Interviewer: An arginine on one helix of the target, a ParE-like toxin from a type II toxin-antitoxin system of Caenispirillum bisanense, stands out as a charged residue next to a patch of hydrocarbon side chains. The binder is a nanobody, numbered sequentially rather than by an antibody scheme.

The target sequence: MTHLVALPRFQKAAKKMRPAEKAALHDAIRAVVADPAVGDMKVGDLAGTRVHKYRYQATQMLLAYSVSDDGGTITLQAIGTHENFYRDLKRD

The starting nanobody: QVQLQESGGGLVQPGGSLRLSCAASGTLADILVLGWYRQAPGKERELVASIWDNGNANYAESVEGRFTISRDNVKNTLYLQMNSLKPEDTAMYYCRDVITDSWGQGTQVTVSS

In silico complex, binder last:
């Protein structure tokens, strides 16, 4: 059983979502839990962060997360839609 | 934004049982992961148990075998059945939507002779 941790930036974004948008997010989280390697591993300042892309209606969404060394914990870091997502993620 | 409200706390003797309830203002079935947390005086909040929307549950080592988390989507309620209570279980108990970091106000459980 995978343990989920959610960081404040992720939680703040998720709290604002309407029900249909949150349902798409939940499906994205299930995909990450089923295969923690599904997201593209980032490098440089974001080393250790993976980003999973998913679609909500016409919008491509980005879910940033990391996986613990033993694979048992997934940390949800952020949700976003564009290049400002990566800039905002680096500032944390 | 789901609002959460705990109830069912109280004073109980060691070895006793309590069932905590957490009522949700929205649809509980729409919450991916719900958890019970507790905070004893002078200690940090700690996870007691969590449950996914598919029913898979996790427990802290200190409560495994004694506590059972469940959700009833028809009654729109999260439960924590606490059996074989010990003085160490004394704490304020909170329910939480893990994804949104939404917390209830808490319900006090006191286990004392």
């Amino acid at each position: 059983m995978t343990h989920l941790v959610a960081l404040p930036r992720f939680q703040k974004a998720a709290k604002k979502m309407r029900p249909a948008e949150k349902a798409a997010l939940h499906d994205a989280i299930r995909a990450v839990v089923a295969d923690p390697a599904v997201g593209d591993m980032k490098v440089g300042d974001l080393a250790g962060t993976r980003v999973h892309k998913y679609r909500y209606q016409a919008t491509q969404m980005l879910l940033a997360y990391s996986v613990s060394d033993d694979g048992g914990t997934i940390t949800l870091q952020a949700i976003g839609t564009h290049e400002n997502f990566y800039r905002d993620l680096k500032r944390d | 934004q789901v609002q959460l409200q705990e109830s069912g706390g109280g004073l109980v003797q060691p070895g006793g049982s309590l069932r905590l309830s957490c009522a949700a203002s929205g649809t509980l079935a729409d919450i991916l992961v719900l958890g019970w947390y507790r905070q004893a005086p002078g200690k940090e909040r700690e996870l007691v148990a969590s449950i996914w929307d598919n029913g898979n549950a996790n427990y802290a080592e200190s409560v495994e075998g004694r506590f059972t988390i469940s959700r009833d989507n028809v009654k729109n309620t999260l439960y924590l059945q606490m059996n074989s209570l010990k003085p160490e279980d004394t704490a304020m108990y909170y329910c939480r939507d893990v994804i949104t970091d939404s917390w209830g106000q808490g319900t006090q459980v006191t286990v004392s002779s």

How do they meet?

Designer: All structures and outcomes here are computed from models, not measured. That arginine, Arg30, forms a salt bridge with the binder's Asp53 in CDR2. Nearby, the binder's Leu32 and Trp52 rest against the same helix, with Trp52 also reaching a strand. CDR3 lies along the target's Phe10, Gln11, Ala14 and Lys15.

Interviewer: The first step is p.Arg96Gln, in CDR3. Does the variant retain less affinity than the starting design?

Designer: No, it is predicted to hold more, and it becomes the best design so far. Both side chains only graze the target's Gln11, while the binder's Trp52 gains contact with the target's Ile29. Shedding a positive charge may suit a site bearing lysines and arginine, but the local contacts don't explain the gain.

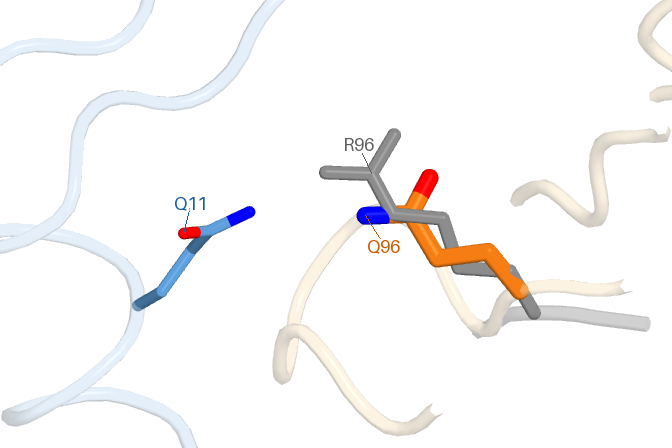
The change p.Arg96Gln near the target's Gln11, with the old side chain gray, the new one orange and target residues blue. Throughout, dashed lines are the polar contacts of just the one model drawn; the text goes by what most predictions agree on, which may be fewer bonds.

Interviewer: With Gln96 carried forward, does p.Leu32Ile in CDR1 tend to improve or spoil binding?

Designer: It tends to spoil predicted binding, so leucine stays. Leucine lies against the target's His26 and Ile29, whereas isoleucine touches His26 and Arg30. The two are the same size, but isoleucine branches closer to the backbone, which may fit this helix face less well.

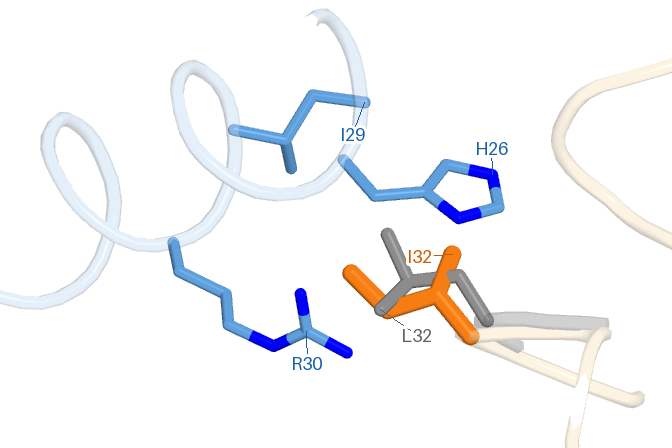
The change p.Leu32Ile beside the target's His26, Ile29 and Arg30.

Interviewer: Is the p.Val98Ser variant, in CDR3, the better binder?

Designer: No, it is predicted to be far worse. The backbone hydrogen bond to the target's Gln11 survives, so the contacts don't account for the drop. Valine's compact, branched side chain may support the loop in a way that small, polar serine cannot.

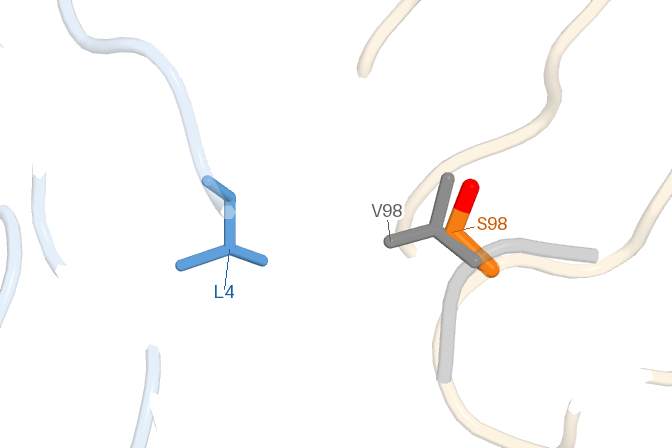
The change p.Val98Ser with the target's Leu4.

Interviewer: Would p.Asp30Pro in CDR1 hurt how the binder sticks?

Designer: Yes, it's predicted to hurt. Aspartate and proline both just brush the target's His26, so no direct contact explains it. Proline removes a negative charge and restricts the backbone, and either could matter so close to the binder's Leu32.

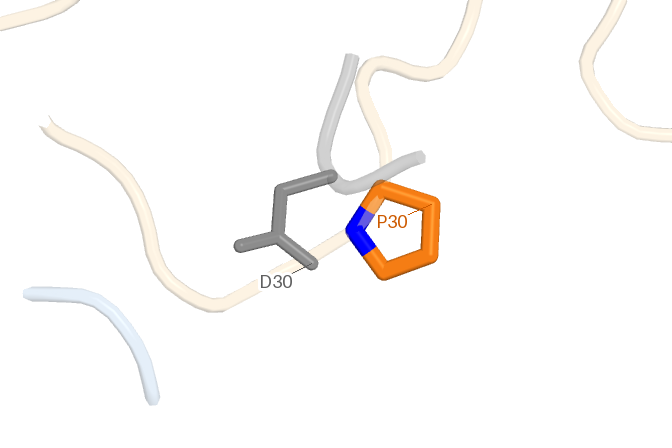
The change p.Asp30Pro, with no target residue close enough to be drawn.

Interviewer: Does p.Ile99Met, in CDR3, leave less affinity than the best design so far?

Designer: Yes, the modelled affinity is lower. Isoleucine sits against the target's Phe10, and methionine keeps that contact while also reaching Ile29. The extra reach doesn't pay, perhaps because a flexible chain gives up more freedom on binding than a stiff, branched one.

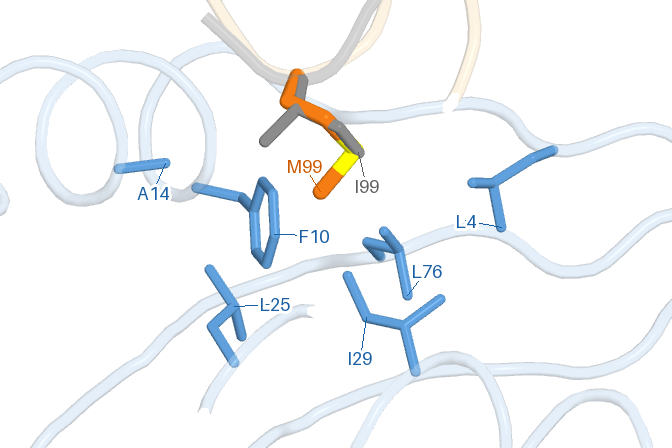
The change p.Ile99Met among the target's Leu4, Phe10, Ala14, Leu25, Ile29 and Leu76.

Interviewer: Does p.Asn54Ser in CDR2 improve binding or spoil it?

Designer: It seems to do neither in the prediction, and asparagine is kept. Neither residue makes lasting contact with the target, which fits the tolerance for swapping one small polar side chain for another.

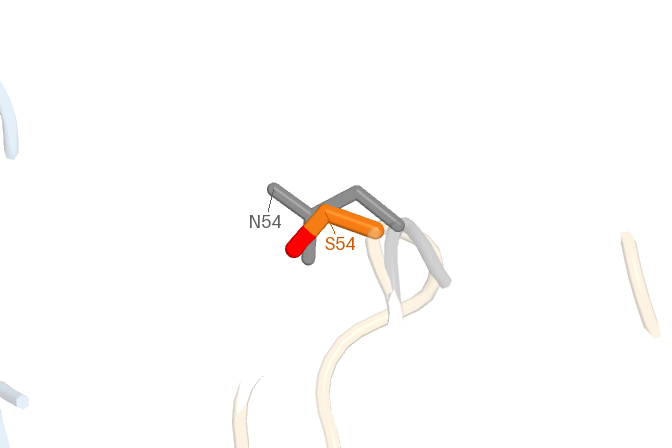
The change p.Asn54Ser, with no target residue near enough to be shown.

Interviewer: Does p.Val98Tyr make a better binder?

Designer: No, it is predicted to be much worse. Tyrosine keeps the backbone hydrogen bond to the target's Gln11, leans on Ala6, and hydrogen bonds to the backbone of Leu4 and Ala6. Elsewhere, the binder's Asp30 gains a backbone hydrogen bond to the target's His26, while the binder's Asn58 loses its bond to the backbone of the target's Thr2. Those distant shifts suggest that making room for the ring disturbs the overall fit.

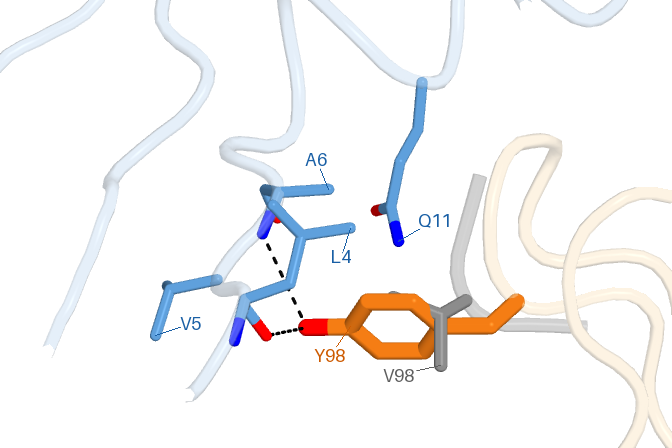
The change p.Val98Tyr beside the target's Leu4, Val5, Ala6 and Gln11.

Interviewer: Would p.Leu32Glu weaken the binder's hold?

Designer: Yes, it's predicted to weaken it greatly. Leucine covers the target's His26 and Ile29, but with glutamate the model finds no reliable binding arrangement. Although the target's Arg30 is close, a carboxylate pressed against Ile29 would probably lose its surrounding water with too little in return.

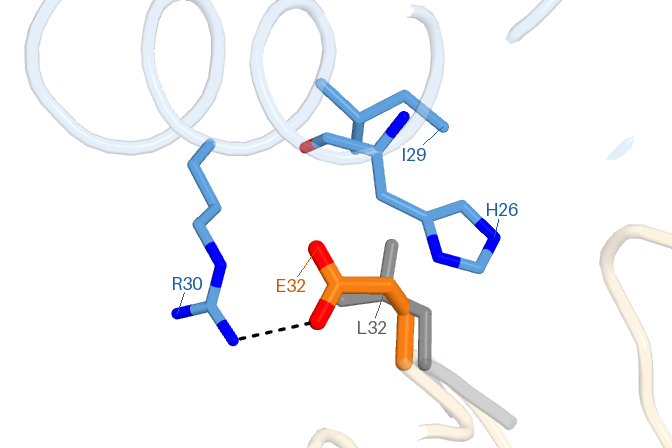
The change p.Leu32Glu with the target's His26, Ile29 and Arg30.

Interviewer: Does the p.Asp53Ala variant retain less affinity?

Designer: Yes, far less is predicted. Aspartate supplies the salt bridge to the target's Arg30, and alanine has no charge to offer. The complex can no longer be placed with confidence, which suggests that this pairing helps fix the binder's position.

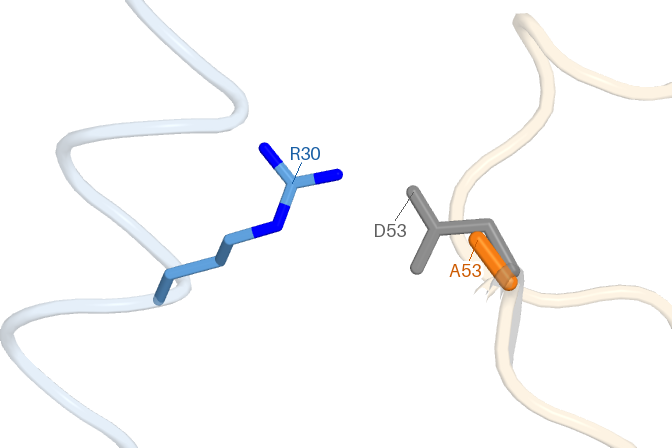
The change p.Asp53Ala opposite the target's Arg30.

Interviewer: Does p.Ile99Pro help or harm binding?

Designer: It harms predicted binding severely. Isoleucine's contact with the target's Phe10 gives way to an uncertain placement of the binder. Proline has a shorter reach, lacks a backbone NH and constrains the loop, so it may upset both the packing and the shape of CDR3.

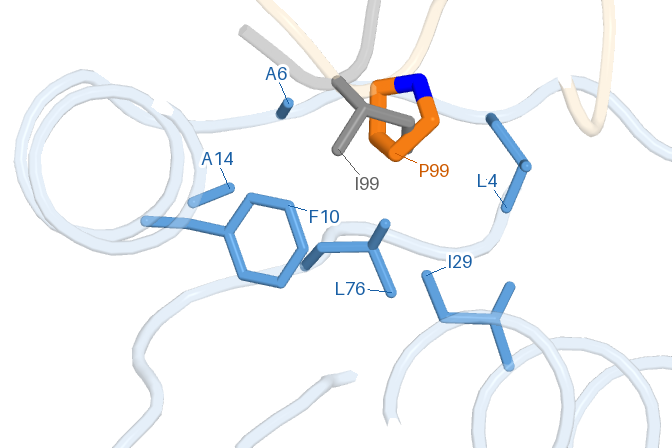
The change p.Ile99Pro among the target's Leu4, Ala6, Phe10, Ala14, Ile29 and Leu76.

Interviewer: Is p.Leu32Asp predicted to be the better binder?

Designer: No, far worse. In place of leucine's fit against the target's His26 and Ile29, there is again no dependable model of the complex. Aspartate resembles leucine in outline but is charged, so together with glutamate it suggests that this spot wants a nonpolar surface.

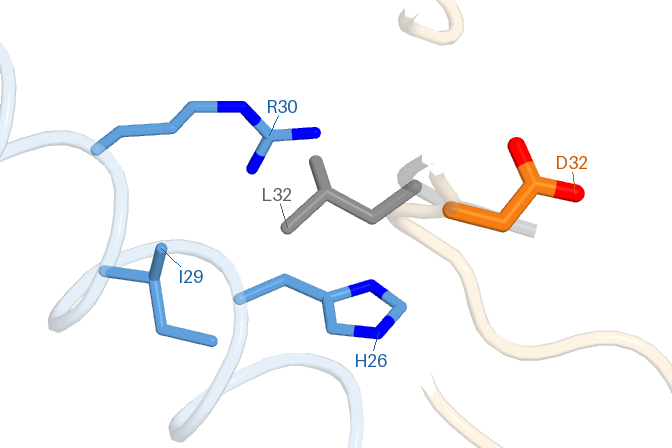
The change p.Leu32Asp, laid onto the earlier design's pose, with the target's His26, Ile29 and Arg30.

Interviewer: Would p.Trp52Phe in CDR2 hurt binding?

Designer: No, it should help, according to the prediction, and this is now the best design so far. Tryptophan touches the target's Leu4, Ile29 and Val33, while phenylalanine keeps Leu4 and Val33 and lets go of Ile29. The smaller, wholly nonpolar ring may settle more comfortably between strand and helix.

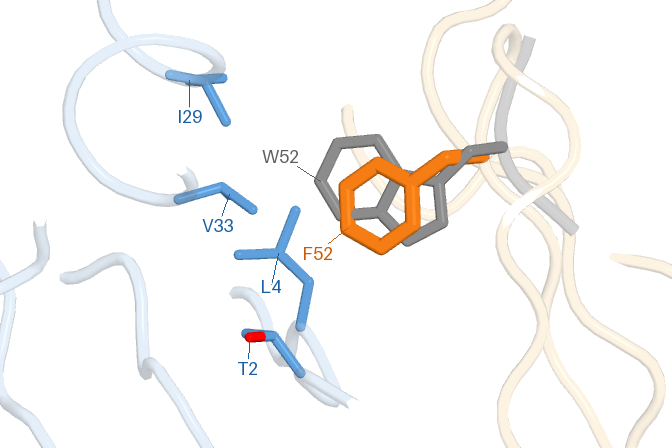
The change p.Trp52Phe beside the target's Thr2, Leu4, Ile29 and Val33.

Interviewer: With Gln96 and Phe52 both in place, does p.Leu32Met retain less affinity?

Designer: Yes, the computed affinity falls. Leucine now meets the target's His26, Ile29 and Arg30, and methionine meets the same residues. The contacts don't distinguish them, though an unbranched, flexible chain may fill the space less snugly.

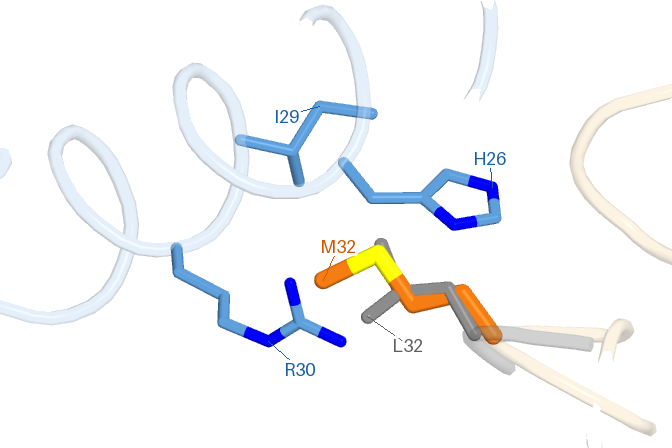
The change p.Leu32Met against the target's His26, Ile29 and Arg30.

Interviewer: On this Phe52 design, does p.Val98Tyr improve or spoil binding?

Designer: It spoils predicted binding badly. This time tyrosine lies against the target's Phe10, Ile29 and Leu76 and hydrogen bonds to His26, while the backbone bond to Gln11 is gone. Two different placements both fare poorly, which suggests the ring is too bulky here, whatever new contacts it makes.

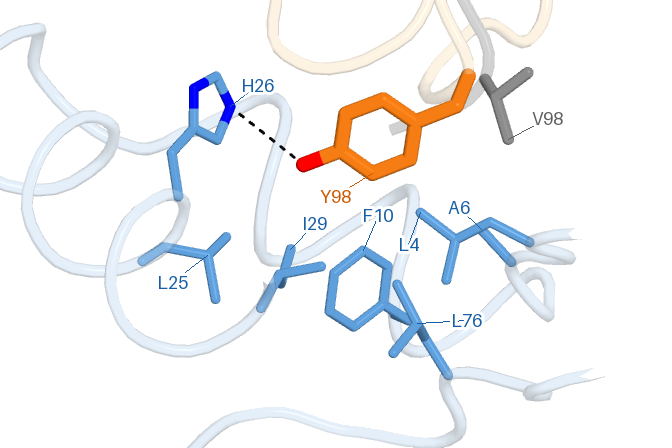
The change p.Val98Tyr among the target's Leu4, Ala6, Phe10, Leu25, His26, Ile29 and Leu76.

Interviewer: Is the p.Asp101Tyr variant, in CDR3, the better binder?

Designer: No, it is predicted to be far worse. Aspartate and tyrosine both rest against the target's Gln11, so the contacts leave this unexplained. The change removes a charge and adds considerable bulk, and this step can't separate those effects.

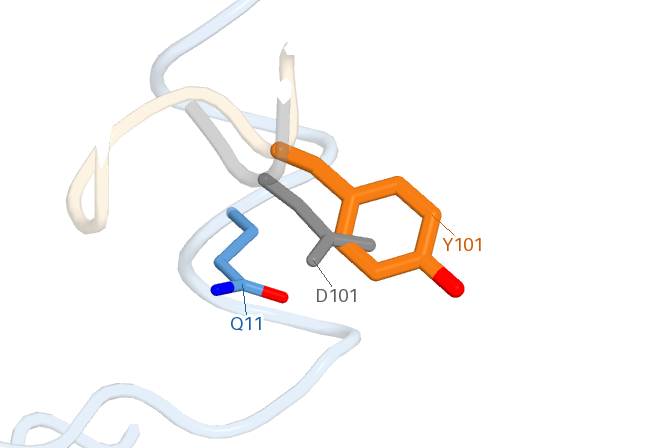
The change p.Asp101Tyr next to the target's Gln11.

Interviewer: Would p.Asp101Glu hurt how the binder sticks?

Designer: Yes, it's predicted to hurt a lot. Glutamate keeps the charge and the contact with the target's Gln11, and the binder's Thr100 even gains contact with the target's Ala14. Charge alone evidently isn't enough. Since tyrosine and glutamate are both longer, aspartate's short reach may be what suits this part of the loop.

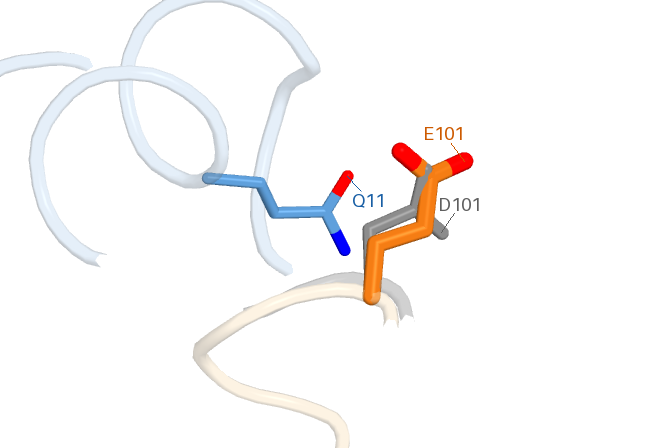
The change p.Asp101Glu next to the target's Gln11.

Interviewer: Does p.Leu32Ile retain less affinity now that Phe52 is present?

Designer: Yes, much less is predicted, a larger loss than it brought alongside Trp52. Isoleucine touches the target's His26, Ile29 and Arg30 just as leucine does. The partners therefore don't explain it, and the position of the branch remains the likeliest cause.

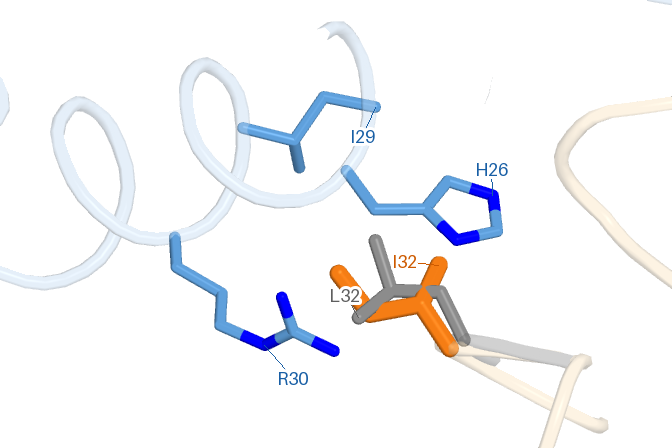
The change p.Leu32Ile in the Phe52 design, with the target's His26, Ile29 and Arg30.

Interviewer: Does p.Asp53Ser tend to improve or spoil binding?

Designer: It is expected to spoil it greatly. The salt bridge with the target's Arg30 dwindles to a glancing touch, and a new contact between the binder's Asn56 and the target's Met1 doesn't compensate. Taken with alanine, this suggests the position needs the negative charge, for which a hydroxyl is no substitute.

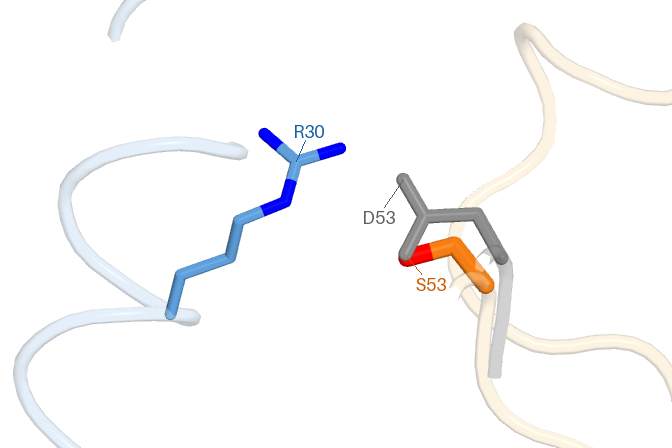
The change p.Asp53Ser opposite the target's Arg30.

Interviewer: Which design comes out best overall?

Designer: The one carrying p.Trp52Phe+p.Arg96Gln. It is predicted to bind far better than the starting nanobody, and its interface is modelled with confidence.

Its sequence: QVQLQESGGGLVQPGGSLRLSCAASGTLADILVLGWYRQAPGKERELVASIFDNGNANYAESVEGRFTISRDNVKNTLYLQMNSLKPEDTAMYYCQDVITDSWGQGTQVTVSS

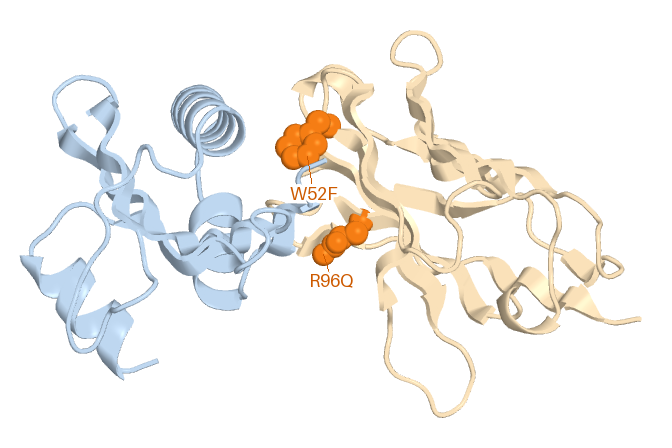
The whole final complex, with the target pale blue, the binder pale orange and the side chains that differ from the start as orange spheres.

Interviewer: What does this target want from a binder?

Designer: Along the helix carrying the target's Arg30, the predictions favor aspartate at binder position 53 for the salt bridge, and leucine at 32 against His26, Ile29 and Arg30. They prefer phenylalanine to tryptophan at 52, spanning the target's Leu4 and Val33.

In CDR3, they favor valine at 98, whose backbone bonds to the target's Gln11, isoleucine at 99 against Phe10, and a short aspartate at 101 beside Gln11. Glutamine does better than arginine at 96. The binder's Thr100 also meets the target's Lys15, and its Leu47 and Asn58 meet the start of the target chain, though those positions are untested.

The predictions argue against acids or even similar hydrophobic residues at 32, losing the charge at 53, serine or tyrosine at 98, methionine at 99, longer side chains at 101, and proline at 30 or 99. Throughout, they favor side chains of fitting size and shape over ones that simply touch more of the target.